# An antibody Fv against the strands and loops of a STAS domain

The antibody Fv covered a patch of β-strands and adjoining loops on a STAS domain-containing protein from Flavobacterium. The strands presented aliphatic and aromatic side chains, while the loops formed a more polar rim.

Target sequence: MALLITNNAGIFEINGSLNSQNATSLKNYFEALINESSFIVISLHHIIDLDKTGFQVIIALYKKALSKNKAFYIVGYQNQKVVELFKNEKLRFLLNNNAA

Starting Fv: VH: QVQLVQSGAEVKKPGASVKVSCKAFGYTFTGYLIHWVRQAPGQGLEWVGWIFPRLGITRYAQKFQGRVTMTRDTSISTAYMELSRLRSDDTAVYYCARELTTTRWRGFSWGQGTMVTVSS VL: DIQMTQSPSSVSASVGDRVTIACQASQYEESNLNWYQQRPGKAPQLLIYAASNLQSGVPSRFSGSGSGTDFTLTINSLQPEDFATYYCQQSYGADSTFGGGTKLEIK

Folding the sequences together gives this model.
């Protein structure tokens, strides 16, 4: 399944599957965005599959933004696969409960 | 024309709360951060925090943590800032301001300000 | 937490003078510094964004420069309407912070 990133009114929606085949491309895209912006919201609501490699890239991006004193928010609480993954990794607190 | 119109002046006693409103016109309200900045008489600009209206996500300056609440009502394109346990040194003009872009910090467009006076 | 140190806190000058105002960030900025003008009793107005870009409608006698931690606002050939207070603002981090302000007064 193809990975697609769309910007929906200030929210970067990640659609499809995020895995080892496309994780570097997503990392490079968001690293460039982190350099140019002080505020980023990504949504994992429409992610179909998120493997360990994809998850690790998301966490690395969060840590990079934090190291630069920038705001990086992750939403997707309505996607149970995403919620379970964040819970299992003891990182549920990074997944914002805010709804659009 | 982008315009932010704030609620009128308030006079409060110490210990009370105040809620200032900021109504937005001329743009898609939900897509832009709204900041709150205050200015005590004769003093400089002090950032209070921001809200992202689409999600209701907020960030507050450490000084105001626990005393400030920022909210919004997207149905009427209005942001709110509530400051509790008021003290005399909270006397200031309170501005709301919109980020000029959705993805980069390019400065602010400001409301007219709301004077809040806290006196016994 | 990026702190902004603005200097001088006030300056007296005459119409036609050139004035330079400095702003120093406590840590590196990637040209995400803005300048505002505030006339008495009015809301601030954006003059310059991203260190050196003039906002639409701002006279060309205003210019900004700098990078890293050191930034300047220059006003060439002061006009009567330029007597106001000027603030720098960092826009690099998630928090926004302002310099302490520089009051520009007529000599």

Every structure and every change in binding described here was computed by a predictive model, and none was measured. Numbering is sequential along each chain. Binder residues carry VH or VL, and unprefixed residues belong to the target. Each step was compared with the parent sequence, the best design up to that point.

## The VH loops around F39

Step 1 introduced VH G31T + VH W105L. The glycine had grazed A9, and the tryptophan had lain against S38 and hydrogen-bonded to it. Predicted binding improved, and both mutations entered the parent sequence. The threonine rested on A9, while the leucine hardly reached S38. Either the added contact or the reduced bulk could have helped.

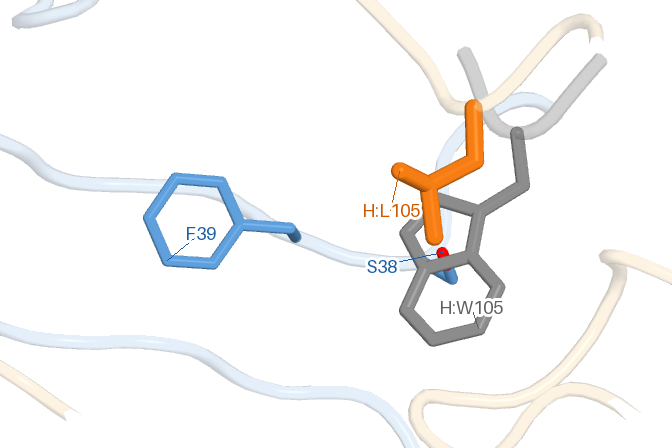
VH W105L beside S38 and F39, with the old side chain in gray, the new one in orange and target residues in blue. In every panel, a dashed line is a polar contact in that particular model; the text goes by what most predictions agree on, which may be fewer bonds.

Step 2 combined VH F52Y + VH T102P. The phenylalanine had sat against I11, F39 and V41, and the threonine had brushed N7. The variant scored far below the parent sequence. The tyrosine hydrogen-bonded to the A9 backbone but lost I11, and the proline made no lasting contact. Lost hydrophobic packing or a stiffened CDR-H3 may have been responsible.

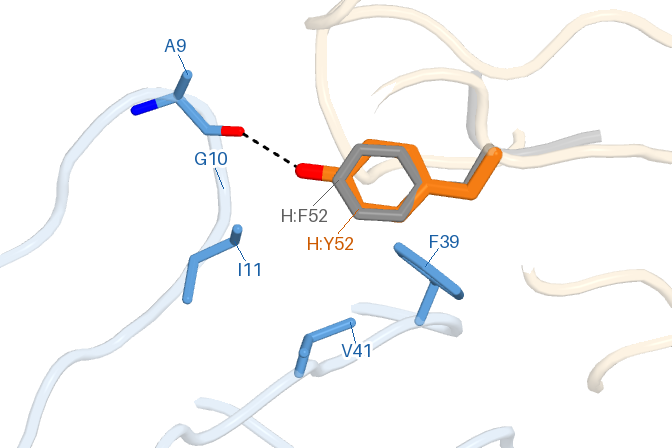
VH F52Y among A9, I11, F39 and V41.

Step 3 made VH F52Y alone, replacing the same ring against I11, F39 and V41. Predicted binding was reduced, though less severely. I11 was again lost, suggesting that the hydroxyl fitted this nonpolar patch poorly in this parent sequence, and that the proline had added its own cost in step 2.

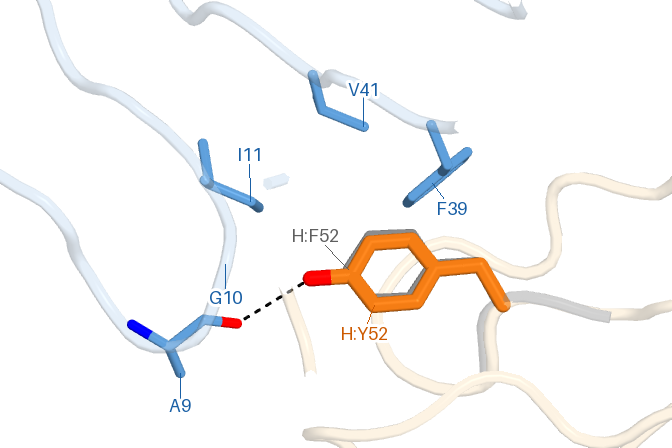
VH F52Y as a single mutation, near I11, F39 and V41.

Step 4 paired VH L33Y + VL N32Y. The leucine had leaned on F39, while the asparagine had no regular partner. Predicted binding was greatly reduced. The Fv could not be placed reliably on the target, so no contacts were available to explain the loss.

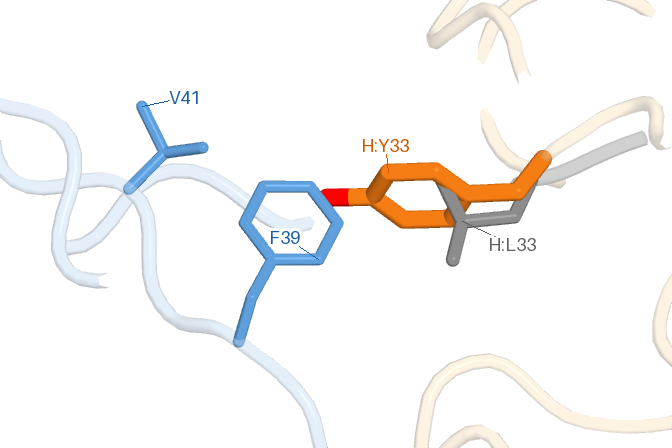
VH L33Y with F39 and V41.

## The hydrophobic face from I11 to Y73

In step 5, VH I57F replaced an isoleucine that touched Y73 and N98. This design scored above the parent sequence and took its place. The phenylalanine kept both partners and added V41, V75 and N96, probably because a broad ring covered more of the strand surface. Elsewhere, the VL S91 backbone gained a hydrogen bond to S38, and VH L55 lost A100.

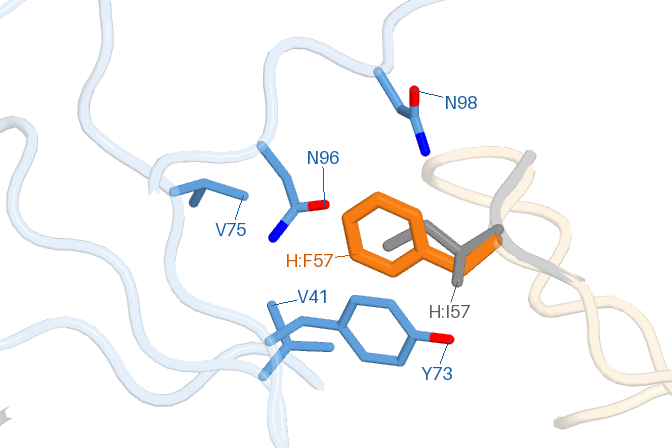
VH I57F among V41, Y73, V75, N96 and N98.

Step 6, VH R104H, changed an arginine with no persistent target contact. Predicted binding was essentially unchanged, and the arginine stayed. The histidine settled against F39, but that contact brought no evident benefit.

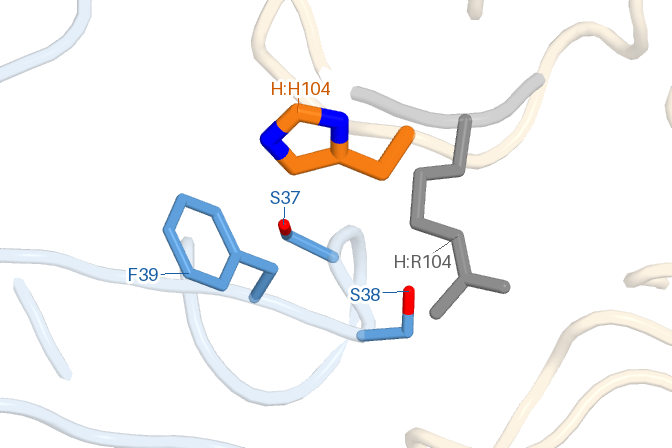
VH R104H near S37, S38 and F39.

Step 7 made VH L55N + VH R59N, removing a leucine that touched I11 and an arginine that hydrogen-bonded to N69. The pair scored far below the parent sequence. The Fv docked differently, with VH N55 bonding to the A9 backbone and VH N59 meeting N96. One or both original side chains probably helped hold the earlier orientation.

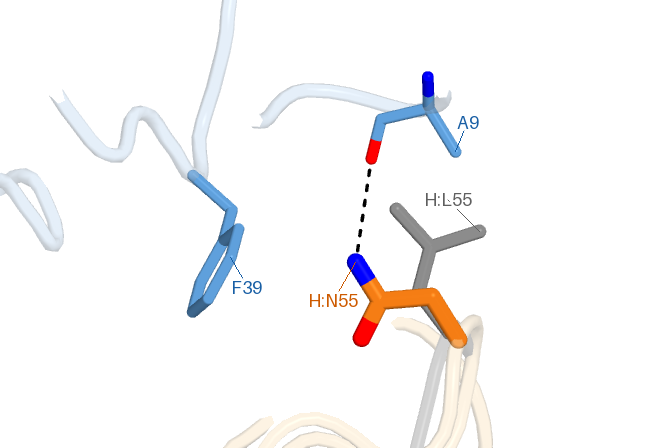
VH L55N near A9 and F39, with the old binder laid onto the new pose.

Step 8, VH L55I, exchanged the leucine on I11 for its isomer. Predicted binding was sharply reduced. The isoleucine touched I11 and V41 and made a backbone hydrogen bond to N98, while VH T31 lost A9. These contacts did not explain so large a drop, although branching closer to the backbone may have strained the loop.

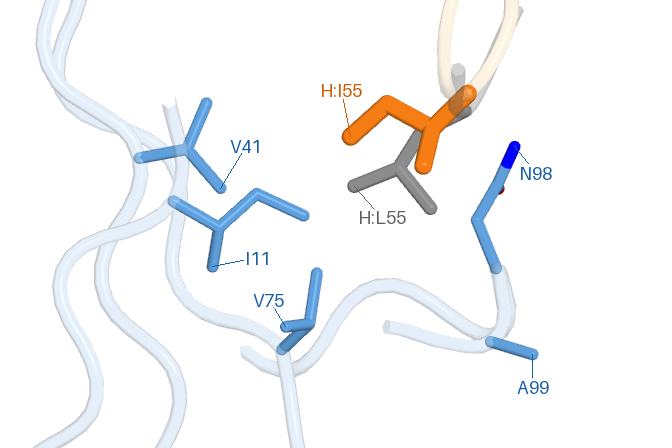
VH L55I with I11, V41 and N98.

Step 9 introduced VH F52E + VL S91N. The phenylalanine had covered G10, I11, F39 and V41, and the serine's backbone had bonded to S38. The result fell far below the parent sequence. The glutamate retained only F39, the asparagine merely skimmed S38, and VH T31 lost A9, although VH L55 and VH F57 gained contacts. Burying a charge among hydrophobic residues was a likely cost, but neither mutation was tested alone.

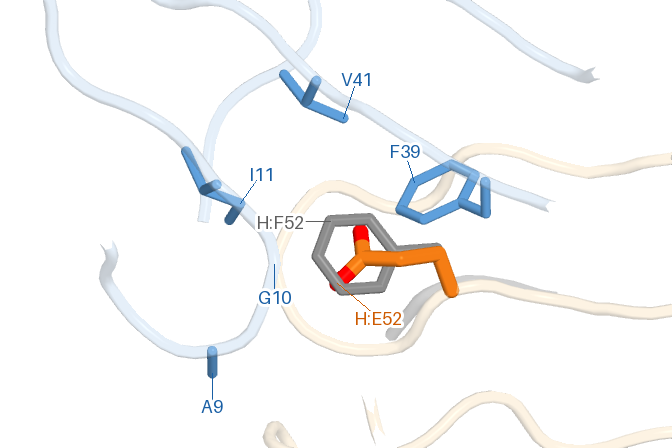
VH F52E facing G10, I11, F39 and V41.

## The polar rim and the neighboring strands

Step 10 joined VH L33Q + VL E30R + VL N32H. Of the original residues, only the leucine had a steady partner, F39. Predicted binding stayed about the same, and the parent sequence was retained. The glutamine still touched F39, the arginine found no partner, and the histidine lay against E36 and hydrogen-bonded to its backbone. The changes may have been neutral or may have offset one another.

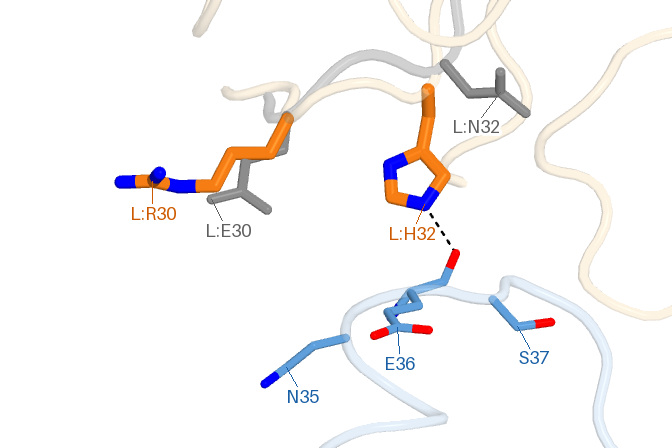
VL N32H and VL E30R near N35, E36 and S37.

In step 11, VL Y92R replaced a tyrosine resting on K70. The variant scored roughly level with the parent sequence and was not kept. The arginine sat near the like charges of K68 and K70, where solvent may have softened the repulsion.

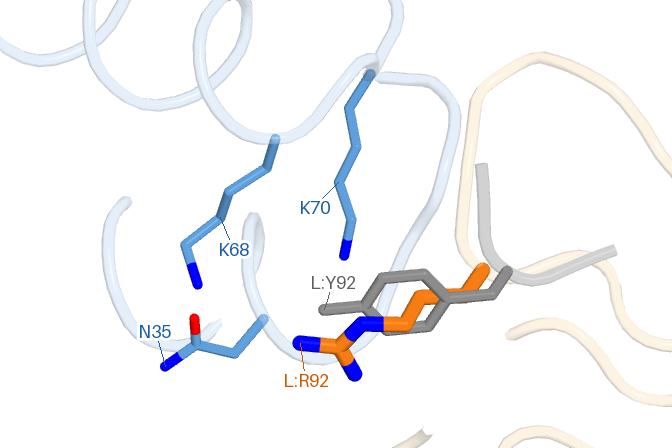
VL Y92R beside N35, K68 and K70.

Step 12 made VH F57M + VH R104N + VH L105I. The phenylalanine had spanned V41, Y73, V75, N96 and N98, the arginine had no steady partner, and the leucine had grazed E36. Predicted binding was reduced. The methionine lost V75, and the other new side chains made only glancing contacts. VH T31 also lost A9, and VL S91 its bond to S38. This fitted a preference for a ring at VH 57, without isolating it.

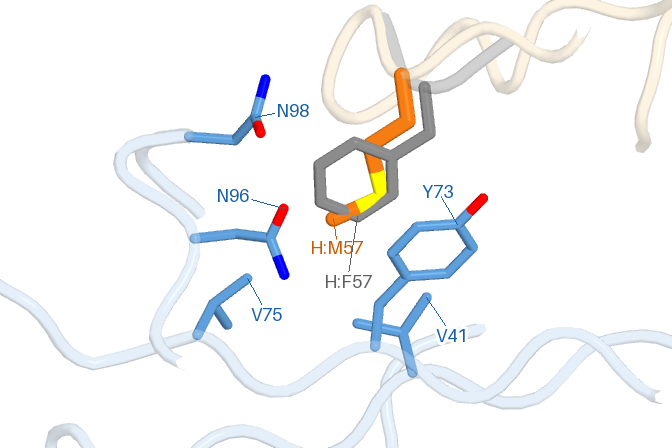
VH F57M among V41, Y73, V75, N96 and N98.

Step 13, VL Y92Q, again replaced the tyrosine on K70. Predicted binding was about unchanged, so the tyrosine remained. The glutamine kept K70 and hydrogen-bonded to the N35 backbone, perhaps merely replacing a bond to water.

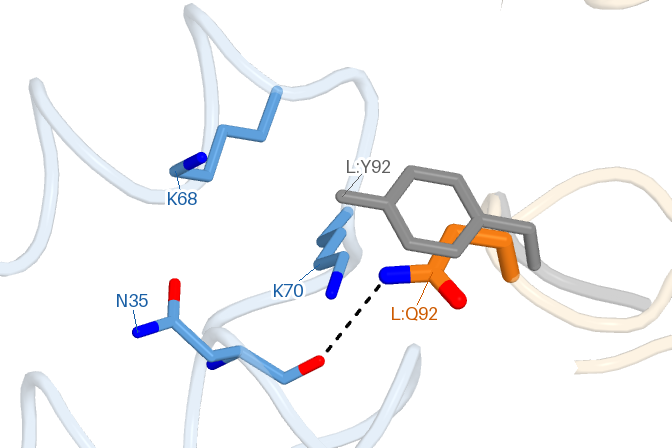
VL Y92Q beside N35, K68 and K70.

Step 14 combined VH F52Y + VL N32H + VL G93S. The phenylalanine had covered G10, I11, F39 and V41, the asparagine had no lasting contact, and the glycine had brushed S38 and N69. Predicted binding improved, and all three mutations entered the parent sequence. The histidine met E36, while the serine touched N69 and made a backbone hydrogen bond to S38. The tyrosine kept only F39. VH T102 gained G10, but VH T31 lost A9, VH L55 lost I11 and VH F57 lost V41. Since VH F52Y alone had scored below an earlier parent sequence, the VL contacts plausibly outweighed a cost on the strands.

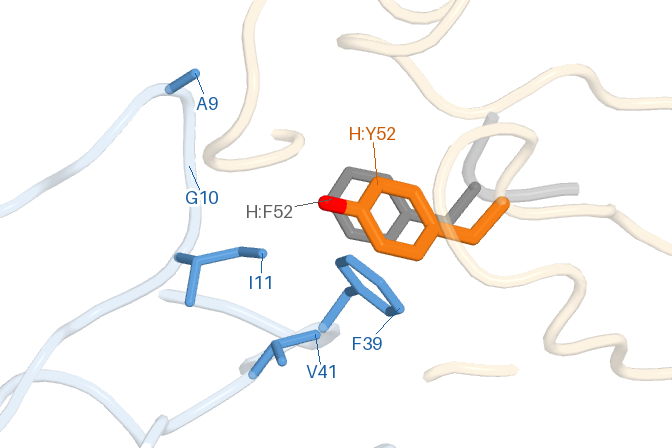
VH F52Y with G10, I11, F39 and V41.

Step 15 introduced VH G107L + VL E30R. The glycine had no regular partner, and the glutamate had just reached N35. The design scored about level with the parent sequence and was set aside. The leucine found no partner, while the arginine lay against N35 and formed a salt bridge with E36. VH F57 regained V41, and VH T103 shifted its backbone hydrogen bond from S37 to S38. Surface salt bridges often contribute little, which may have applied here.

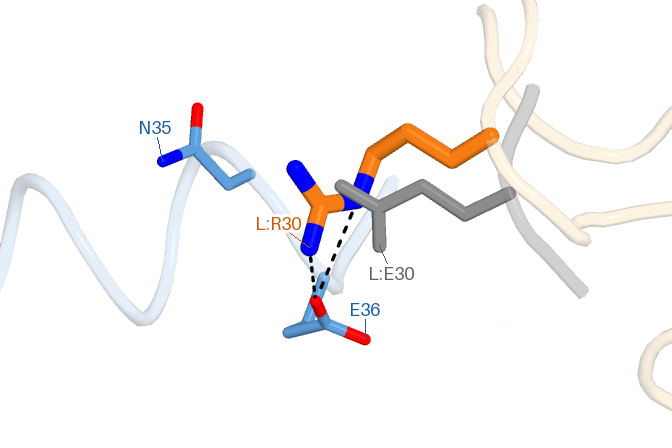
VL E30R near N35 and E36.

## The interface as a whole

The best design came from step 14 and carried VH G31T + VH F52Y + VH I57F + VH W105L + VL N32H + VL G93S. It scored far above the starting Fv, and its interface was predicted with confidence.

Final Fv: VH: QVQLVQSGAEVKKPGASVKVSCKAFGYTFTTYLIHWVRQAPGQGLEWVGWIYPRLGFTRYAQKFQGRVTMTRDTSISTAYMELSRLRSDDTAVYYCARELTTTRLRGFSWGQGTMVTVSS VL: DIQMTQSPSSVSASVGDRVTIACQASQYEESHLNWYQQRPGKAPQLLIYAASNLQSGVPSRFSGSGSGTDFTLTINSLQPEDFATYYCQQSYSADSTFGGGTKLEIK

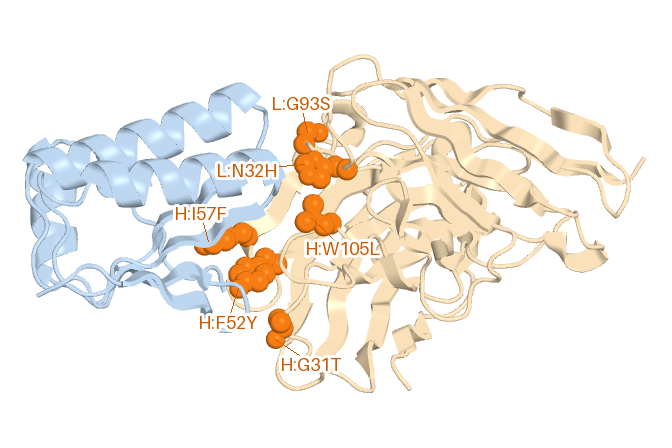
The final complex, with the target in pale blue, the binder in pale orange and side chains that differ from the start as orange spheres.

The predictions favored a hydrophobic center with a hydrogen-bonded rim. In the center, they preferred phenylalanine at VH 57, over Y73 and V75, and leucine at VH 55. VH L33, the unvaried VH W50 and an aromatic ring at VH 52 surrounded F39. Phenylalanine was preferred at VH 52 in the direct comparison, and tyrosine advanced only alongside VL mutations.

At the rim, they favored VL H32 and VL S93 as part of that combination, with backbone hydrogen bonds from CDR-H3 and CDR-L3 to S37, S38 and N69. VL 30, VL 92 and VH 104 tolerated some polar or charged replacements without predicted gain. The clearest mutation to avoid was VH L55I. Glutamate at VH 52, proline at VH 102, asparagines at VH 55 and VH 59, and tyrosines at VH 33 and VL 32 also accompanied large predicted losses, though each was tested only in combination.